Researcher: The target is pol4, a type-X family DNA polymerase from Schizosaccharomyces pombe: MKILASSTNYVLHNRLSNSQYEDARSKIVNFGGEFTNDAAKADYIFVNYSQINRVRRELRTIGTPLETCVSCKLIVKIDWLNEPKESLTPGNPYVIWH

The starting binder is an antibody Fv: VH: QVQLQQWGAGLLKPSETLSLTCAVYGGSFSNYYWSWIRQPPGKGLEWIGEIDHSGGTNYNPSLKSRVTISVETSKNQFSLKLSSVTAADTAVYYCARLPYTWDYFDYWGRGTLVTVSS VL: DIEMTQSPDSLAVSLGERATINCRSSQSVLYSSDNKNYLAWYQQNPGQPPKLLIYWASTRESGVPDRFSGSGSGTDFTLTISSLQAEDVAVYYCQQYYTTPLTFGQGTKVEIK

Predicted starting complex, target first:
């Protein structure tokens, strides 16, 4: 089973070029995940931030504050997609929120 | 304590590129976000954008097509380029620090007046 | 974008008297998750850069005199200088940090009457 099987995934575009954004989307699909354009529906939110408060700010900016994301399990640093050797769990070093 | 010193050309002609540099002394560079903010003469403040030590940027959408902020982490410096300037870009330009977790500005540079002639 | 509107644009206050500056945001800057108002106040003395006075709407920055206080919540905020001093002649700005772009009020100039 692929490492993102049965997951719905959102990529926050902030601090990503268009090519970096599309690369992240492609990796999600290749790892068996589904992509969503609606952060509120995601199981995982991938971000180019190390601090949760900056992510919270940008989710407020796009109208999808974190508290409305009832399905969200983890917020993950996007670099995890480059070498996803460890499963996404709350203890994963790339996880900044759970 | 932390000091932000800024420099760059203060007089430009229309269509030129504004270029400013801010150097950070007396503190960590990597645990903060760094911003440019401008103030037209006699007017209010406009946030231009932010950058961190890794080079990740976030820009005011109103300026995004013309703005580039960059870092030279080895020198504890960050810079602003604003392309295709007009008289409307005449302002005092400030560099400022944001705490890593919060978005209020706790330290400011002294400002650089940039005048775009007509 | 959250638009910040200050009132008045300027005011003149006698030394030792109270100065009151209002700031209104076009959207609430109160975040329900942490129950904080994402609102700061700055002082800009003539010829100087802005200086942080207050964050979280009411928390004074270190070294800021007790005569400065902030209050309000949601969309309506107030900066109060309880007893105006000569060094308080400045322009005062509110700033929201709830969303990006980060935005400031247009400023309120305080002068001695």
């Amino acid at each position: 089973m692929k490492i993102l099987a049965s997951s719905t995934n959102y990529v926050l575009h902030n601090r990503l070029s268009n090519s970096q954004y599309e690369d992240a989307r492609s990796k999600i699909v290749n790892f068996g995940g589904e992509f969503t354009n609606d952060a509120a529906k995601a199981d995982y939110i991938f971000v180019n931030y190390s601090q949760i408060n900056r992510v919270r700010r940008e989710l407020r900016t796009i109208g999808t504050p974190l508290e409305t994301c009832v399905s969200c399990k983890l917020i993950v640093k996007i670099d995890w997609l480059n070498e996803p050797k460890e499963s996404l769990t709350p203890g994963n070093p790339y996880v900044i929120w759970h | 304590q932390v000091q932000l010193q800024q420099w760059g050309a203060g007089l430009l002609k229309p269509s030129e590129t504004l270029s400013l540099t801010c150097a950070v002394y007396g503190g960590s560079f990597s645990n903060y976000y760094w911003s440019w903010i401008r103030q037209p003469p006699g007017k209010g403040l406009e946030w231009i954008g932010e950058i961190d030590h890794s080079g990740g940027t976030n820009y005011n959408p109103s300026l995004k097509s013309r703005v580039t902020i960059s870092v030279e982490t080895s020198k504890n410096q960050f810079s602003l380029k604003l392309s295709s300037v007009t008289a409307a870009d005449t302002a005092v330009y400030y560099c400022a620090r944001l705490p890593y977790t919060w978005d209020y500005f706790d330290y400011w540079g002294r400002g650089t007046l940039v005048t775009v002639s007509s | 974008d959250i638009e910040m509107t200050q009132s008045p644009d300027s005011l003149a206050v006698s030394l030792g008297e109270r100065a009151t500056i209002n700031c209104r945001s076009s959207q609430s800057v109160l975040y329900s998750s942490d129950n904080k108002n994402y609102l700061a106040w700055y002082q800009q003395n003539p010829g100087q850069p802005p200086k942080l006075l207050i964050y979280w709407a009411s928390t004074r920055e270190s070294g800021v005199p007790d005569r400065f206080s902030g209050s309000g919540s949601g969309t309506d905020f107030t900066l109060t200088i309880s007893s105006l001093q000569a060094e308080d002649v400045a322009v005062y700005y509110c700033q929201q940090y709830y969303t990006t772009p980060l935005t400031f009020g247009q400023g309120t100039k305080v002068e001695i009457k």

How does it sit?

Modeller: Numbering runs sequentially along each chain; H: and L: mark the binder's heavy and light chains, and target residues have no prefix. The Fv covers an arginine-rich, mostly helical patch. H:D103 forms salt bridges with R54 and R57, H:E50 with R57, and H:D52 with the loop residue R15. L:Y31 and L:Y98 lie against R60, while L:T100 hydrogen-bonds to E58 and T61. All structures and binding effects here are computed and would need confirming by experiment.

Researcher: Does H:P99D+L:T59Y reduce the binder's hold on the target?

Modeller: No, the predicted hold becomes firmer, so both swaps are kept. In CDR-H3, H:D99 retains proline's backbone hydrogen bond to R54, while H:Y100 trades packing against Q51 for a backbone bond and H:T101 gains one to R54. Neither residue at L:59 makes lasting contact. Replacing proline may let the loop settle, but the swaps' effects are not separated.

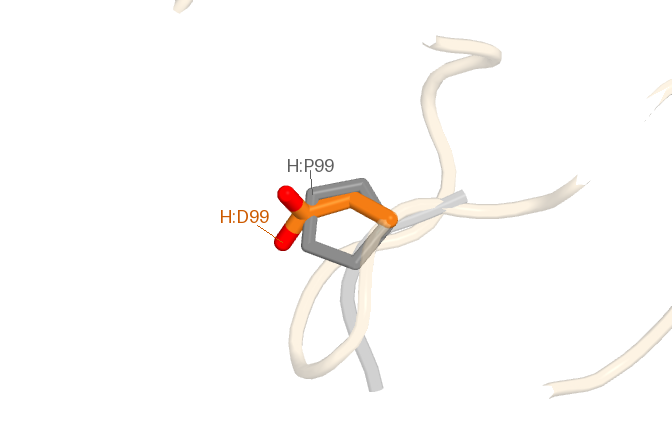
H:P99D is shown with the old side chain gray and the new one orange; target residues, blue in close-ups, are too distant to appear. Each close-up shows one of several predicted models, with close polar atoms joined by dashes; the discussion ignores those that don't recur across predictions.

Researcher: Does H:Y33D+H:G56Q bind more tightly than the best design so far?

Modeller: No, predicted binding is weaker, and the mutant is dropped. The H:Y33 ring rests against R15, Y49 and R54; aspartate replaces that with salt bridges to both arginines. H:Q56 touches R15 and bonds to N48, but lacks glycine's backbone bond to R15. Two CDR-H3 backbone bonds also go. Extra charge pairing may not repay the lost aromatic surface.

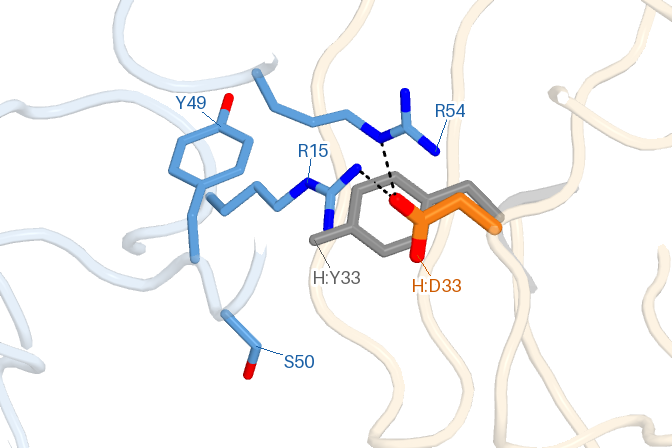
H:Y33D is shown with target residues R15, Y49, S50 and R54.

Researcher: If H:S54E+H:G56D were the only difference from the best design so far, would binding remain the same?

Modeller: No, it is predicted to fall sharply, so neither swap stays. Beforehand, H:S54 grazes R15 and the H:G56 backbone bonds to it. The mutant has no reliable placement, so contacts cannot explain the loss. Two more acids near H:D52 might repel one another and distort CDR-H2.

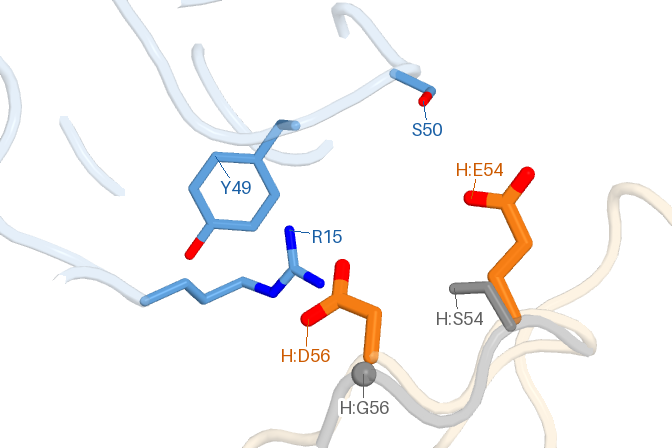
H:G56D and H:S54E are shown with target residues R15, Y49 and S50, the old binder overlaid on the new pose.

Researcher: Would H:N31T+L:Y59T tighten or loosen the grip?

Modeller: Tighten it, by prediction, making this the best design so far, with L:59 back to threonine. Neither position touches the target consistently before or after, and H:T101 loses its backbone bond to R54. The contacts leave this gain unexplained.

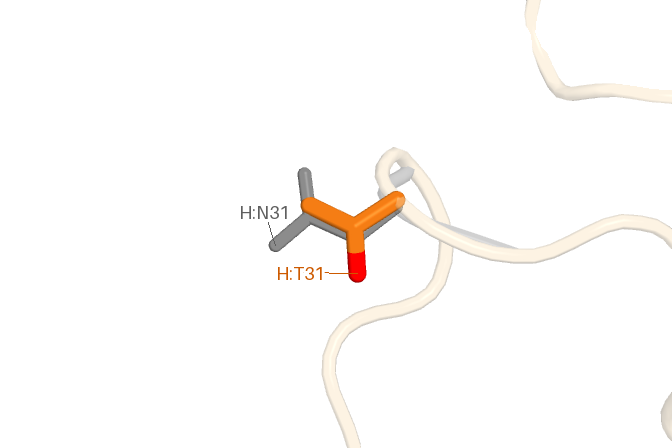
H:N31T is shown with no target residue close enough to draw.

Researcher: Does H:E50W reduce the hold?

Modeller: Yes, the predicted hold is greatly reduced, so glutamate stays. H:E50 pairs with R57, whereas the tryptophan mutant cannot be placed with confidence. Losing the charge, adding a bulky ring, or both could be responsible.

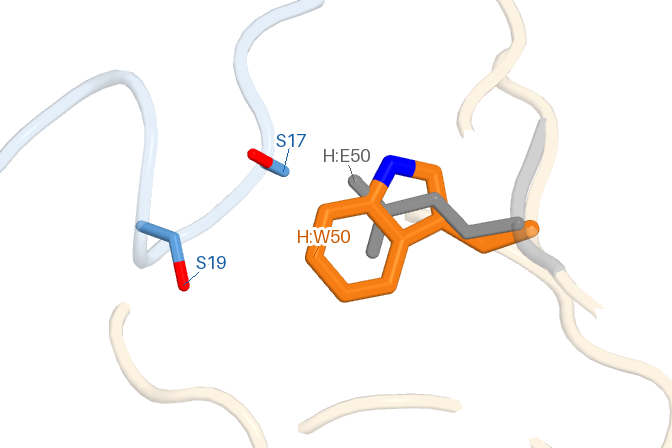
H:E50W is shown with target residues S17 and S19, the old binder overlaid on the new pose.

Researcher: Does H:D52W+H:T57Q+H:T101H bind more tightly?

Modeller: No, modelled binding is weaker, and all three are discarded. H:W52 lies against R15 but cannot make aspartate's salt bridge. H:Q57 preserves a bond between its backbone and that of R15, and H:H101 turns a glancing contact with R54 into a backbone bond. The missing charge pair is a plausible cause, though it is not isolated.

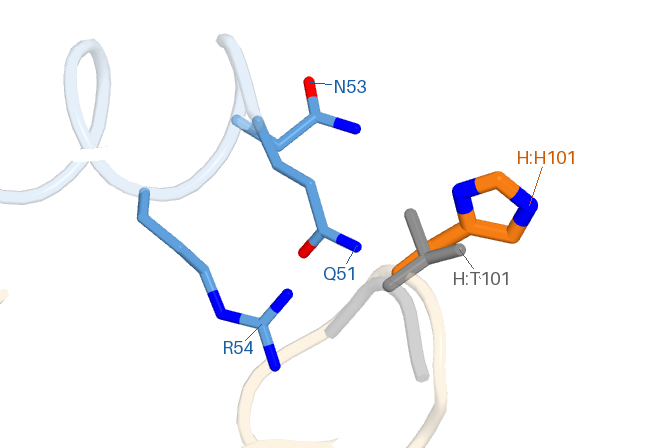
H:T101H is shown with target residues Q51, N53 and R54.

Researcher: With only H:T31N+L:L102Q changed, would binding remain the same?

Modeller: Yes, it is expected to stay about the same, and the mutant is not adopted. H:31 still makes no lasting contact, while L:Q102 now brushes R57. New hydrogen bonds from H:T101 to R54 and L:T100 to R57 may offset packing lost by H:Y33 and L:T100.

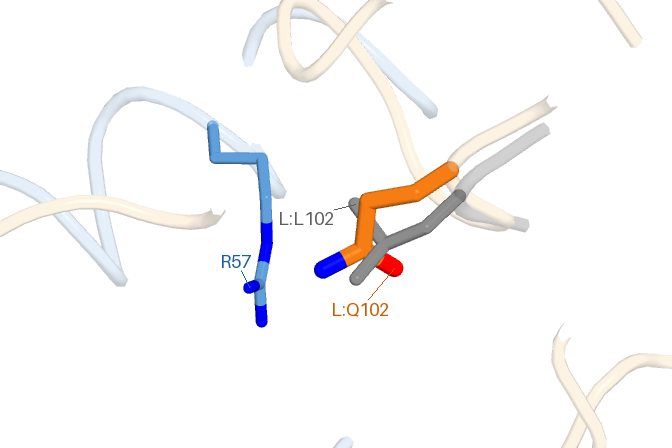
L:L102Q is shown with target residue R57.

Researcher: Would H:T31N+H:G56A+H:Y100F tighten or loosen the grip?

Modeller: Loosen it, in the prediction, so the best design so far stands. H:N31 skims Q51, and H:A56 packs against and bonds to R15, which glycine now only grazes. H:F100 keeps tyrosine's backbone bond to Q51 but loses the one to R54, as does H:W102. Since these are backbone bonds, any effect of removing the tyrosine hydroxyl is probably indirect.

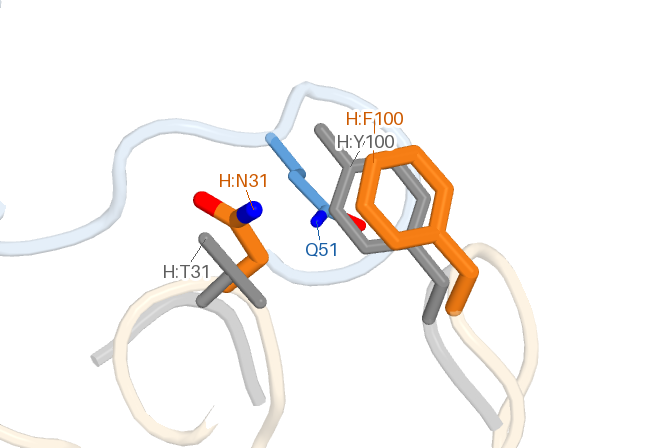
H:Y100F and H:T31N are shown with target residue Q51.

Researcher: Does H:T31N+H:G56A+H:T101A reduce the hold?

Modeller: No, the computed hold becomes slightly firmer, and all three carry forward. H:N31 has no stable contact, and H:A56 again engages R15. H:A101 makes a backbone bond to N53, where threonine only brushes Q51, N53 and R54. Two swaps are shared with the previous mutant, so the difference suggests a benefit from keeping H:Y100, introducing H:A101, or both.

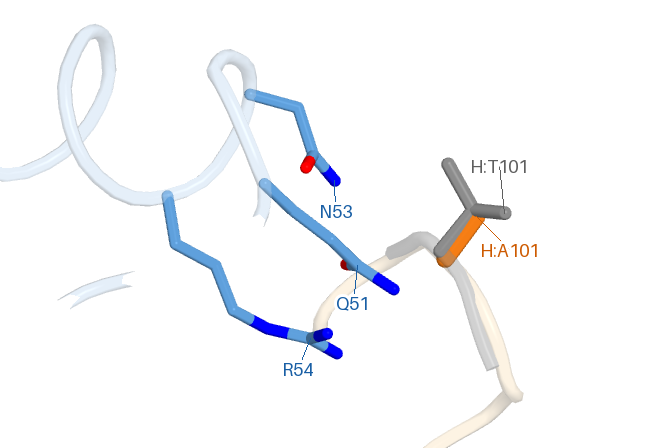
H:T101A is shown with target residues Q51, N53 and R54.

Researcher: Does the H:N58V mutant bind more tightly?

Modeller: No, predicted binding is essentially unchanged, and asparagine stays. Its amide hydrogen-bonds to N14 and E58; valine gives up both bonds and leans on R15. Nonpolar contact with arginine's long side chain may compensate.

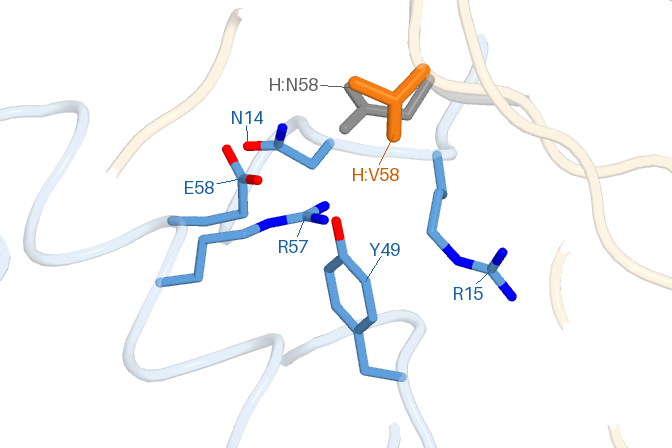
H:N58V is shown with target residues N14, R15, Y49, R57 and E58.

Researcher: If L:Y31Q+L:Y98E+L:T99Y were the only difference, would binding remain the same?

Modeller: No, it is predicted to drop steeply, and the mutant is rejected. L:Y31 bonds to R56 and E67 and packs against R60 and E67; glutamine offers just a bond to R60. L:E98 gains a salt bridge with R60 but loses the backbone bond, and L:Y99 touches R60 without threonine's contact with T61. Dismantling the tyrosine pair around R60 may cost more than the charge returns, though the swaps are not separated.

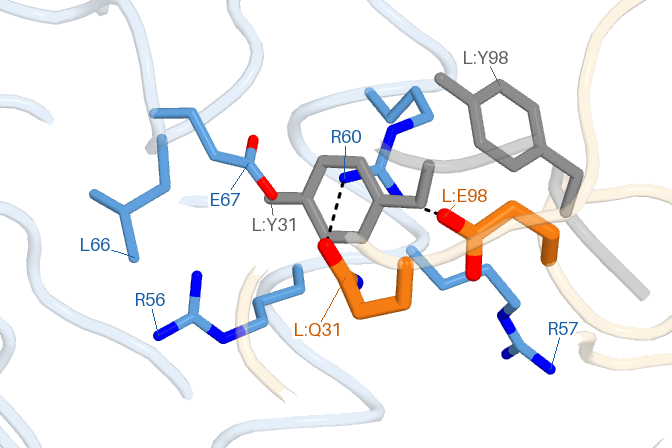
L:Y31Q and L:Y98E are shown with target residues R56, R57, R60, L66 and E67.

Researcher: Would H:A101T+L:S32T+L:S33A tighten or loosen the grip?

Modeller: Tighten it slightly, as modelled, so these swaps are kept. H:T101 retains alanine's backbone bond to N53, and L:32 still lacks a regular partner. L:A33 stays against E67 without serine's hydrogen bond. Nothing in these contacts accounts for the small gain.

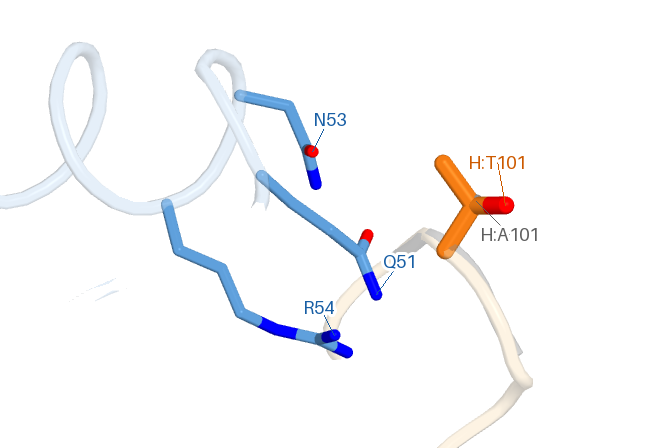
H:A101T is shown with target residues Q51, N53 and R54.

Researcher: Does L:Y98Q reduce the hold?

Modeller: Yes, the predicted hold is reduced, so tyrosine stays. Glutamine keeps the packing and backbone bond with R60 and even adds a hydrogen bond. Elsewhere, H:E50 comes near the like-charged E58, and H:Y33 loses contact with R15. The broad ring may support R60 and position the Fv better than a flexible amide does.

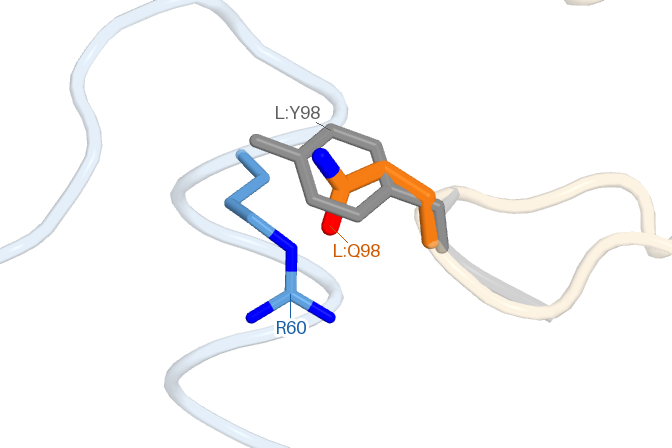
L:Y98Q is shown with target residue R60.

Researcher: Does H:D52E+L:T32S+L:A33S bind more tightly?

Modeller: No, computed binding is weaker, and the mutant is set aside. H:E52 keeps the R15 salt bridge and adds packing, while H:Y33 loses its R15 contact. L:S33 regains its bond to E67, and L:32 remains unengaged. The longer acid may shift R15, but restoring the serines also undoes part of an earlier favorable combination, so the cause is uncertain.

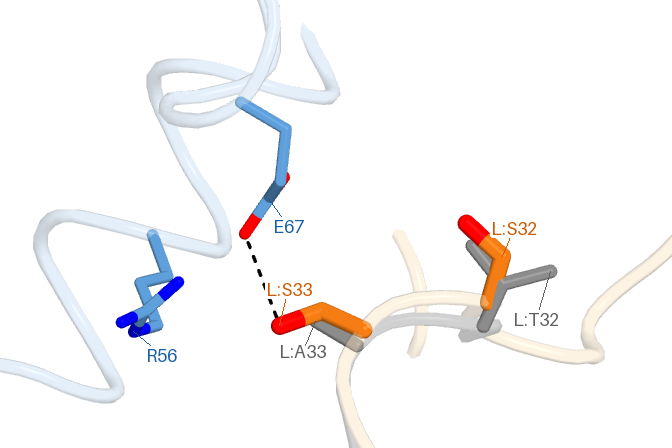
L:A33S and L:T32S are shown with target residues R56 and E67.

Researcher: Which design is best overall?

Modeller: The one carrying H:G56A+H:P99D+L:S32T+L:S33A, which is predicted to bind far better than the start, with a confidently modelled interface: VH: QVQLQQWGAGLLKPSETLSLTCAVYGGSFSNYYWSWIRQPPGKGLEWIGEIDHSGATNYNPSLKSRVTISVETSKNQFSLKLSSVTAADTAVYYCARLDYTWDYFDYWGRGTLVTVSS VL: DIEMTQSPDSLAVSLGERATINCRSSQSVLYTADNKNYLAWYQQNPGQPPKLLIYWASTRESGVPDRFSGSGSGTDFTLTISSLQAEDVAVYYCQQYYTTPLTFGQGTKVEIK

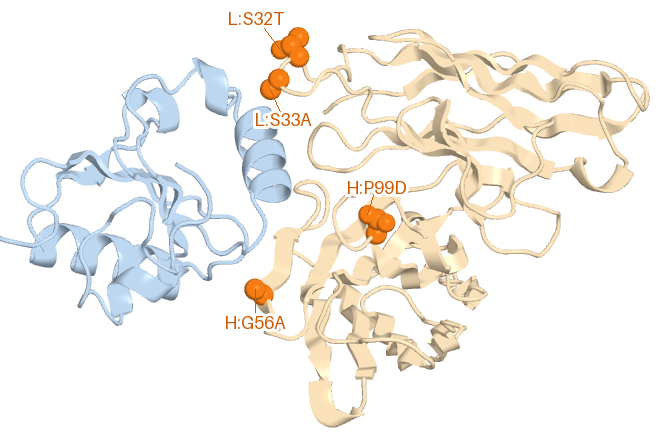
The final complex is shown with the target pale blue, the binder pale orange and side chains that differ from the start as orange spheres.

Researcher: What does this target want from a binder?

Modeller: The predictions favor meeting its arginines with well-placed acids and aromatic rings. The acids are H:E50 for R57, the short H:D52 for R15, and H:D103, never varied here, for R54 and R57. The rings are H:Y33 against R15, Y49 and R54, and L:Y31 and L:Y98 around R60, with L:T100 supplying hydrogen bonds nearby.

They also favor a CDR-H3 containing H:D99 and H:Y100, whose backbone engages Q51, N53 and R54, and small side chains at H:56 and L:33, though that evidence comes from combined swaps. H:58 tolerates asparagine or valine. Avoid tryptophan in place of the CDR-H2 acids, crowding that loop with more acids, and trading interface tyrosines for acids or amides: such mutants are predicted to bind more weakly even when they gain salt bridges or hydrogen bonds.